Scientist: The target is the energy transducer TonB from Erythrobacteraceae, possibly just one domain, and the binder is a nanobody. Both are numbered sequentially, without antibody numbering.

Target: MPLEQAQWARRIIENYPSRALRQEQEGRVQFTVTVGTNGRVNACRITKSSGFPILDDAACRGMERYARFEPALDRSGNPVEGSWSTAVVYAIN

Starting design: QVQLVEYGGGSVQAGGYLRLSCVASGSVSSIIGMGWYRQAPGKERELVASITLGRFELYADSVKGRFTISRDNAKNTVYLQMNSLKPEDTAVYYCAAVLDGNPDYLYWGQGTQVTVSS

Folding the sequences together gives this model.
Amino acid sequence: MPLEQAQWARRIIENYPSRALRQEQEGRVQFTVTVGTNGRVNACRITKSSGFPILDDAACRGMERYARFEPALDRSGNPVEGSWSTAVVYAIN
Amino acid sequence: QVQLVEYGGGSVQAGGYLRLSCVASGSVSSIIGMGWYRQAPGKERELVASITLGRFELYADSVKGRFTISRDNAKNTVYLQMNSLKPEDTAVYYCAAVLDGNPDYLYWGQGTQVTVSS
């Protein structure tokens, strides 16, 4: 189902780290995820930091915890690893 | 119960740029995600980019680094900035939306043609 990520992305956005909120840290985290054969994130690599390690870590841990993808399939219909480019914006307002 | 209208399609030379927009109307407060799909002749419709709550972006590998999705919540409009266009990007581009109350159903626009000539 296309756009099914709308269901789980909310949890990542709402899981704004408390210390970052108190320090008014905001930013855009760009990263690549590897999605395993079970549809879960196996690896998360920051490609452009927000400038705040707390936010970068929250994005990657959130993907590992909450993201669920349909796995990529080979020609025989067997699940294979895939990758996606993603970005999360942490903003107070 | 949303209506989606795409704008900004057209013809451009390879290496050029275009910006698509999609204006949503109707039950817009229920929209939880919007995105762009494309369909080239003889091919299946494929996801290009999506954005949720204006804050989470997802891109197909074929367009990463070249396309950027963004949303203006006040205007209920989603944009697709397409840079470094290639002839392979030639397709009809469709806006799509998903609503909170019916997450398994996509609403579709009518599509806008993008043609990239070499």

Where is the site?

Colleague: It spans the target's N-terminal tail, the following helix, and a strand from Ser83 to Tyr90. All structures and binding effects here are computed, not measured.

Scientist: I'll name binder residues to mutate and the target residues they touch. Take alanine in place of Gly33, which grazes Leu3, and serine in place of Asp104, which grazes Met1. Which way does affinity shift?

Colleague: Sharply downward, the predictions say. No reliable pose emerges, and such faint contacts don't explain why.

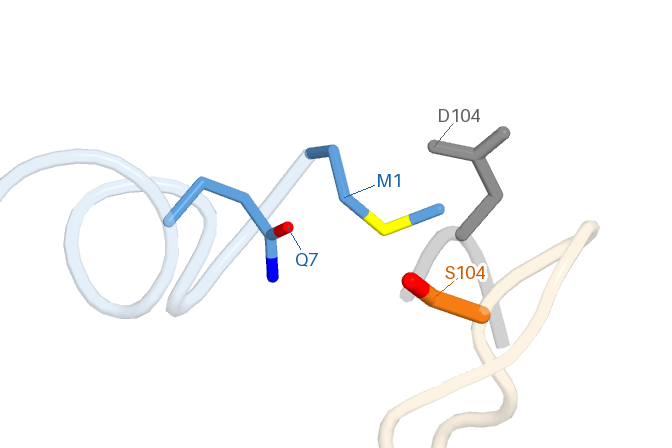
Serine in place of Asp104 near target Met1 and Gln7, with old side chains gray, new ones orange and target residues blue. Throughout, dashed lines are the polar contacts of just the one model drawn; the description keeps to bonds found in a majority of the models.

Scientist: Would isoleucine in place of Val28, a CDR1 residue without lasting target contact, be a step backward?

Colleague: Yes, predicted binding worsens greatly, and the pose becomes uncertain. The contacts offer no explanation.

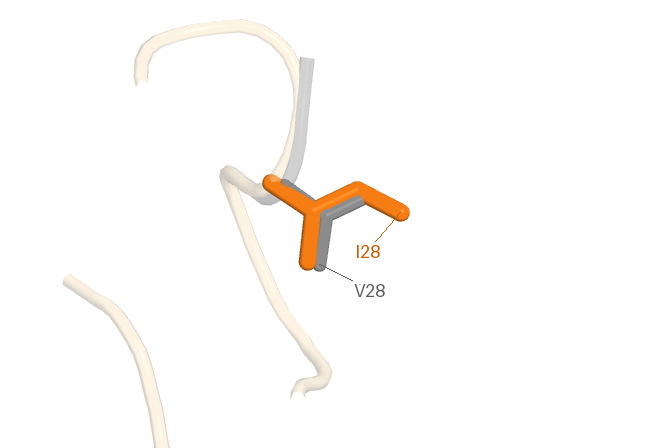
Isoleucine in place of Val28, with no target residue close enough to draw.

Scientist: Consider leucine in place of Gly35, which brushes Leu3, and tyrosine in place of Leu58, which rests against Gln5, Phe69 and Trp84. Is the complex more or less stable?

Colleague: Much less stable in the model, with no convincing pose. Tyrosine may crowd that aromatic patch, though either mutation could be responsible.

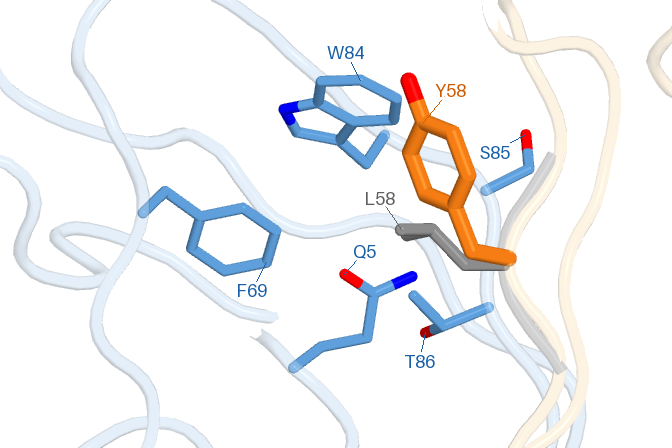
Tyrosine in place of Leu58, near target Gln5, Phe69 and Trp84.

Scientist: Thr52 in CDR2 touches Ala6, while Asn102 in CDR3 has no stable contact. Do valine in place of Thr52 and aspartate in place of Asn102 make a better binder?

Colleague: Yes, a far better one by prediction, and this becomes the working design. Val52 meets both Ala6 and Ala9, so trading a hydroxyl for a methyl may suit that nonpolar helix face. Asp102 makes no steady contact but could still contribute.

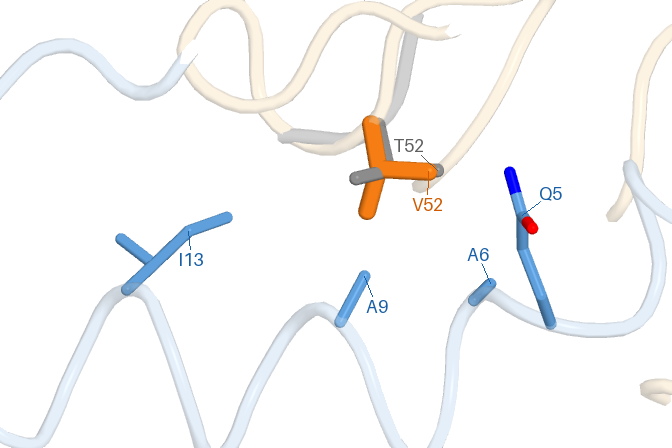
Valine in place of Thr52, near target Gln5, Ala6 and Ala9.

Scientist: From there, predict the direction for tyrosine in place of Val52, on those alanines, and aspartate in place of Glu57, which salt-bridges Arg28 and pairs backbones with Ala87.

Colleague: Downward; affinity likely drops steeply. Tyr52 adds hydrogen bonds to the Pro2 and Leu3 backbone, and Asp57 keeps the salt bridge, but binder Ser50 loses its hydrogen bond to Gln5. The large ring or the shorter acid may strain the fit.

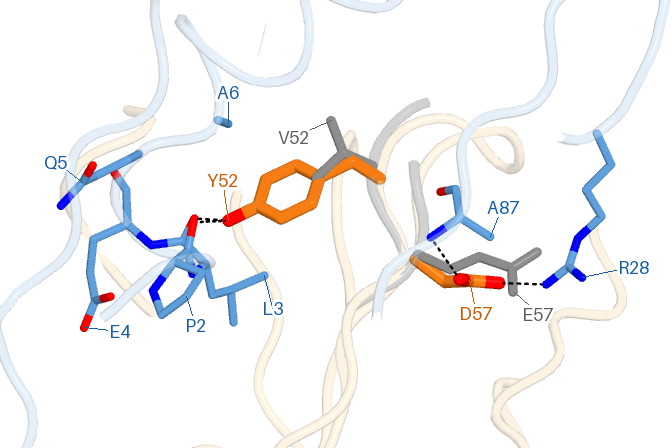
Tyrosine in place of Val52 and aspartate in place of Glu57, near target Leu3, Ala6, Arg28 and Ala87.

Scientist: Val98 leans on Leu3, and Asp104 now lies near the like-charged Glu4. Would threonine in place of Val98 and glutamate in place of Asp104 set us back?

Colleague: Yes, predicted binding is far worse, without a dependable pose. Plausibly, threonine weakens a hydrophobic contact while glutamate preserves the repulsion.

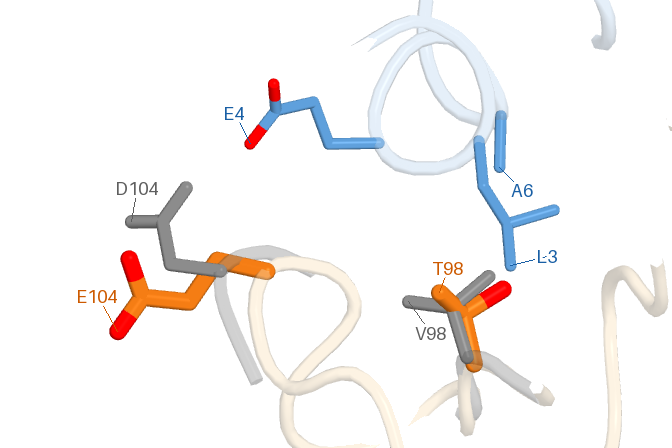
Threonine in place of Val98 and glutamate in place of Asp104, near target Leu3 and Glu4.

Scientist: Leu58 now nestles against Phe69, Trp84 and Thr86. What happens to stability with isoleucine in place of Leu58 and tyrosine in place of Asp104, beside Glu4?

Colleague: The modelled complex is much less stable. The binder shifts, putting Ile58 on Arg10 and Tyr104 on Ile12, and its Tyr59 leaves Ser85. Leucine's particular shape may matter, or the new tyrosine may favor another pose.

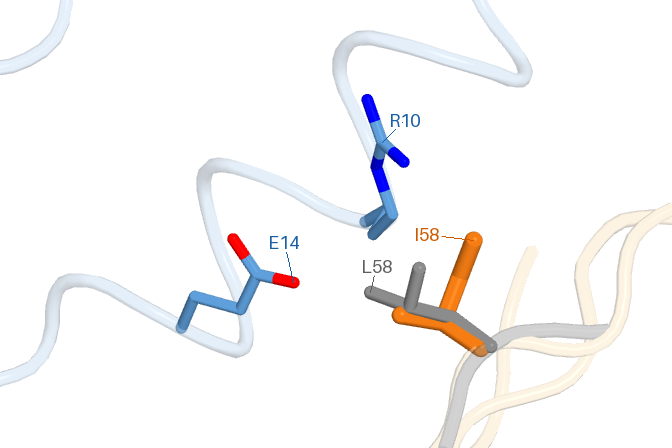
Isoleucine in place of Leu58, with target Arg10 and Glu14.

Scientist: Phe56 sits among Trp8, Ala9, Ile13, Met63, Thr86 and Val88. Does tyrosine in place of Phe56 improve the binder, alongside tyrosine in place of Leu58 on its aromatic patch?

Colleague: No, it's predicted to be far worse, with no settled pose. Both mutations add hydroxyls to largely nonpolar surroundings, which may be costly.

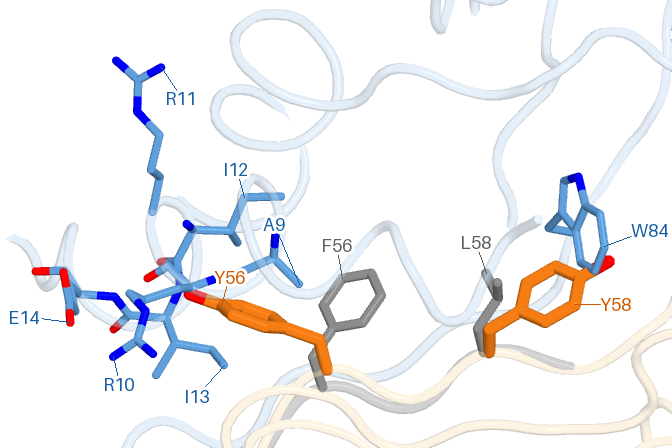
Tyrosine in place of both Phe56 and Leu58, with target Ala9, Ile13 and Trp84.

Scientist: Where does affinity go with lysine in place of Ile32, which touches Ala6, and lysine in place of Gly35, which skims Leu3?

Colleague: Neither direction; it's likely about unchanged, so the working design stays. Lys32 approaches the positive Arg10, Lys35 grazes Gln5, and binder Asp100 loses its salt bridge to Arg10. New contacts with Met1 and Pro2 may compensate.

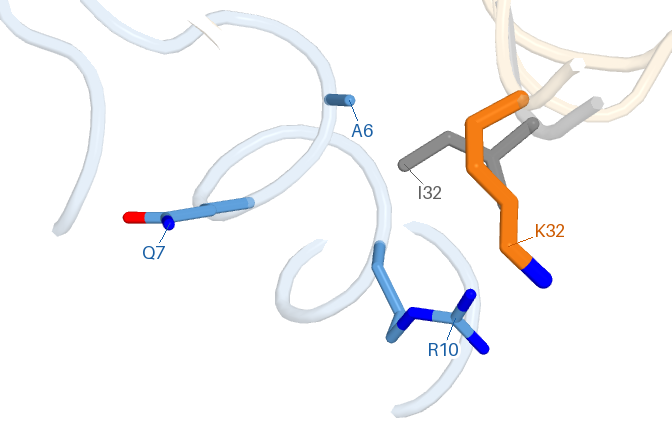
Lysine in place of Ile32, near target Ala6, Gln7 and Arg10.

Scientist: In the working design, Gly33 grazes Leu3 and Asp104 neighbors Glu4. Would alanine in place of Gly33 and serine in place of Asp104 be a step backward here?

Colleague: No, a predicted step forward, and the new working design. Ala33 lightly touches Leu3 and Ala6, while Ser104 has no steady contact, perhaps relieving repulsion from Glu4. This same pair fared badly before Val52 and Asp102 arrived, so context matters.

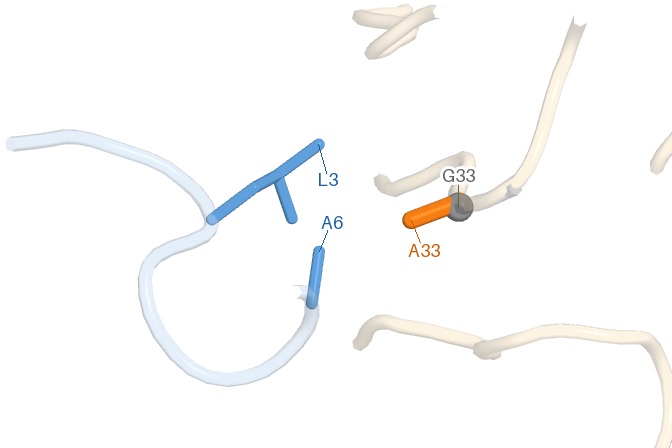
Alanine in place of Gly33, near target Leu3 and Ala6.

Scientist: Val52 now contacts Gln5, Ala6 and Ala9, and Leu58 contacts Gln5, Phe69, Trp84 and Thr86. How stable is the complex with proline in place of Val52 and tyrosine in place of Leu58?

Colleague: Far less stable, as computed, and no clear pose forms. Proline could distort CDR2, and every design with Tyr58 has suffered, though always with another mutation.

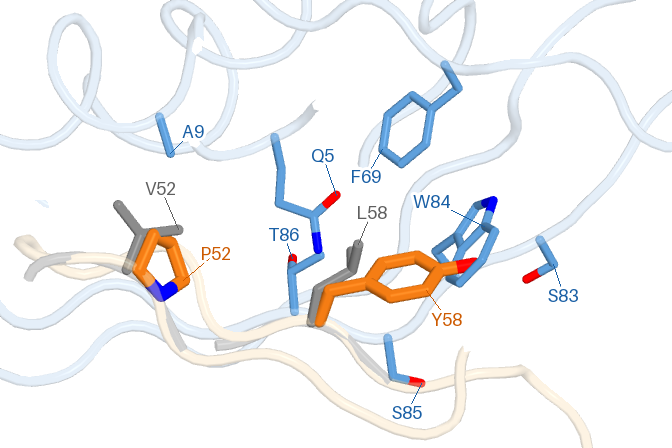
Proline in place of Val52 and tyrosine in place of Leu58, near target Ala9, Phe69 and Trp84.

Scientist: Is it a better binder with methionine in place of Leu53, which lies on Arg10 and Ile13, and arginine in place of Glu57, the partner of Arg28?

Colleague: No, a much worse one by prediction, lacking a trustworthy pose. Arginine would turn attraction to Arg28 into repulsion, although methionine may share the blame.

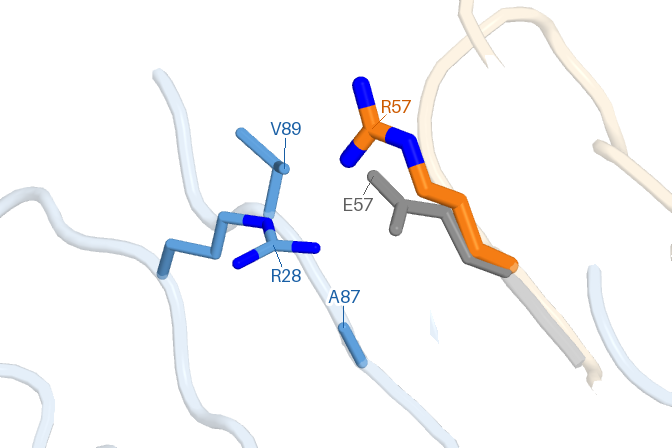
Arginine in place of Glu57, near target Arg28, Ala87 and Val89.

Scientist: Predict the shift for tyrosine in place of Phe56, in its hydrophobic pocket, and phenylalanine in place of Leu106, which touches Pro2 and Leu3.

Colleague: Downward; affinity likely falls a long way, and the pose is unresolved. The pocket may reject a hydroxyl, or the tail may lack room for a ring.

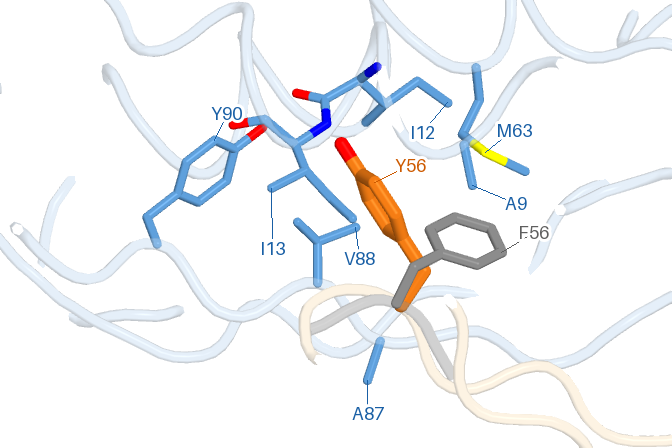
Tyrosine in place of Phe56, near target Ile13, Met63 and Val88.

Scientist: Glu57 salt-bridges Arg28, and Asp100 salt-bridges Arg10. Would glutamine in place of Glu57 and tyrosine in place of Asp100 lose ground?

Colleague: Yes, modelled binding worsens severely, with no credible pose. Removing both charges that pair with those arginines is a likely cause.

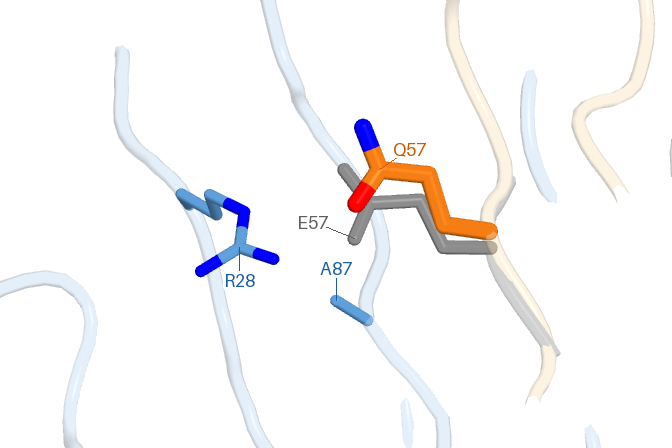
Glutamine in place of Glu57, near target Arg28 and Ala87.

Scientist: Arg55 touches Ile13, pairs backbones with Val89 and hydrogen-bonds to Ala91. Does stability rise or fall with proline in place of Arg55 and alanine in place of Leu58, against Phe69 and Trp84?

Colleague: It's expected to fall heavily, and the binder finds no firm placement. Proline lacks a backbone NH and may disrupt the pairing, while alanine probably leaves a gap.

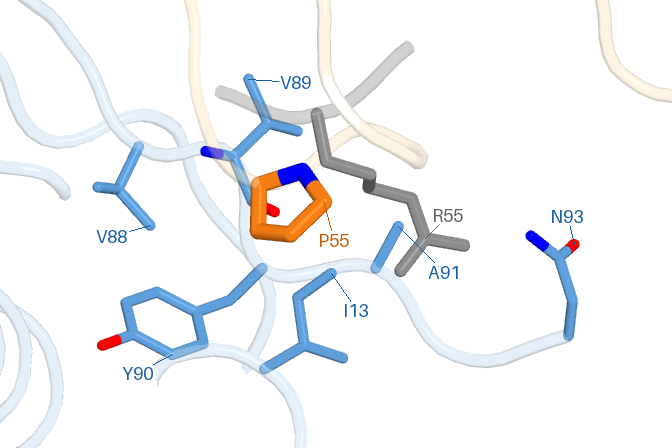
Proline in place of Arg55, near target Ile13, Val89 and Ala91.

Scientist: Does threonine in place of Leu106, which rests on Pro2 and Leu3, make a better binder?

Colleague: Yes, it's predicted to, and it's carried forward. Thr106 keeps Pro2 but releases Leu3, and binder Trp108 gains Pro2, while Phe56 loses Thr86. A smaller side chain may let the tail settle against the framework.

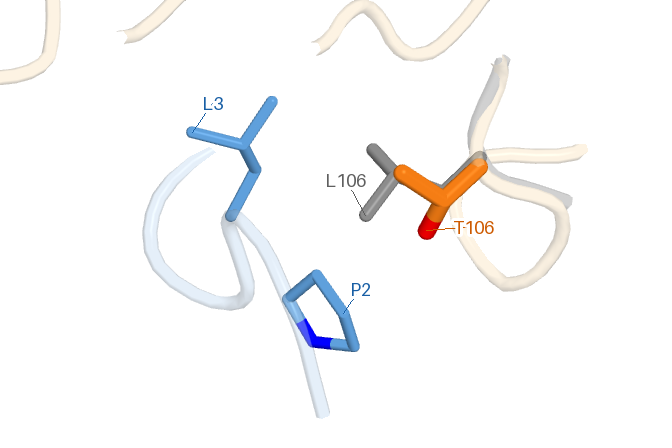
Threonine in place of Leu106, near target Pro2 and Leu3.

Scientist: Which design is best overall?

Colleague: That one, carrying Ala33, Val52, Asp102, Ser104 and Thr106. It's predicted to bind far better than the start, with a confidently modelled interface.

Final design: QVQLVEYGGGSVQAGGYLRLSCVASGSVSSIIAMGWYRQAPGKERELVASIVLGRFELYADSVKGRFTISRDNAKNTVYLQMNSLKPEDTAVYYCAAVLDGDPSYTYWGQGTQVTVSS

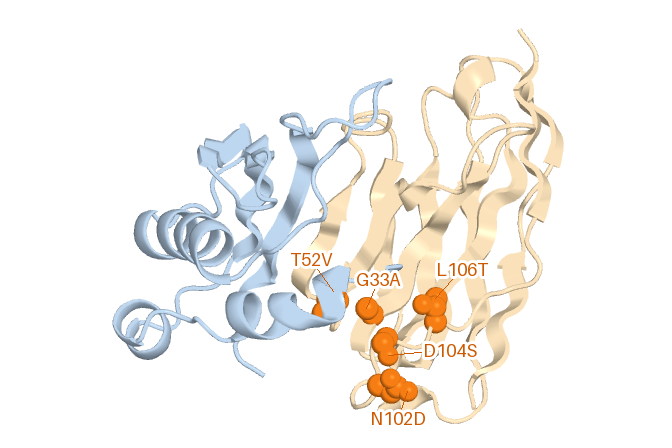
The final complex, with the target pale blue, the binder pale orange and mutated side chains as orange spheres.

Scientist: So what does this target want?

Colleague: The predictions favor an interface carried by CDR2, with binder Arg55, Glu57 and Tyr59 pairing backbones with target Val89, Ala87 and Ser85. They favor phenylalanine at binder position 56 in the hydrophobic pocket, leucine at 58 against Phe69 and Trp84, and compact valine at 52 on the helix alanines. Binder Glu57 and Asp100 complement target Arg28 and Arg10, while binder Tyr37, Val98, Trp108 and a small residue at 106 hold the tail.

They argue against tyrosine at binder positions 52, 56 or 58, proline in CDR2, replacing Glu57, and probably an acid at 104 near target Glu4. Those cautions all come from paired mutations, so each remains an inference.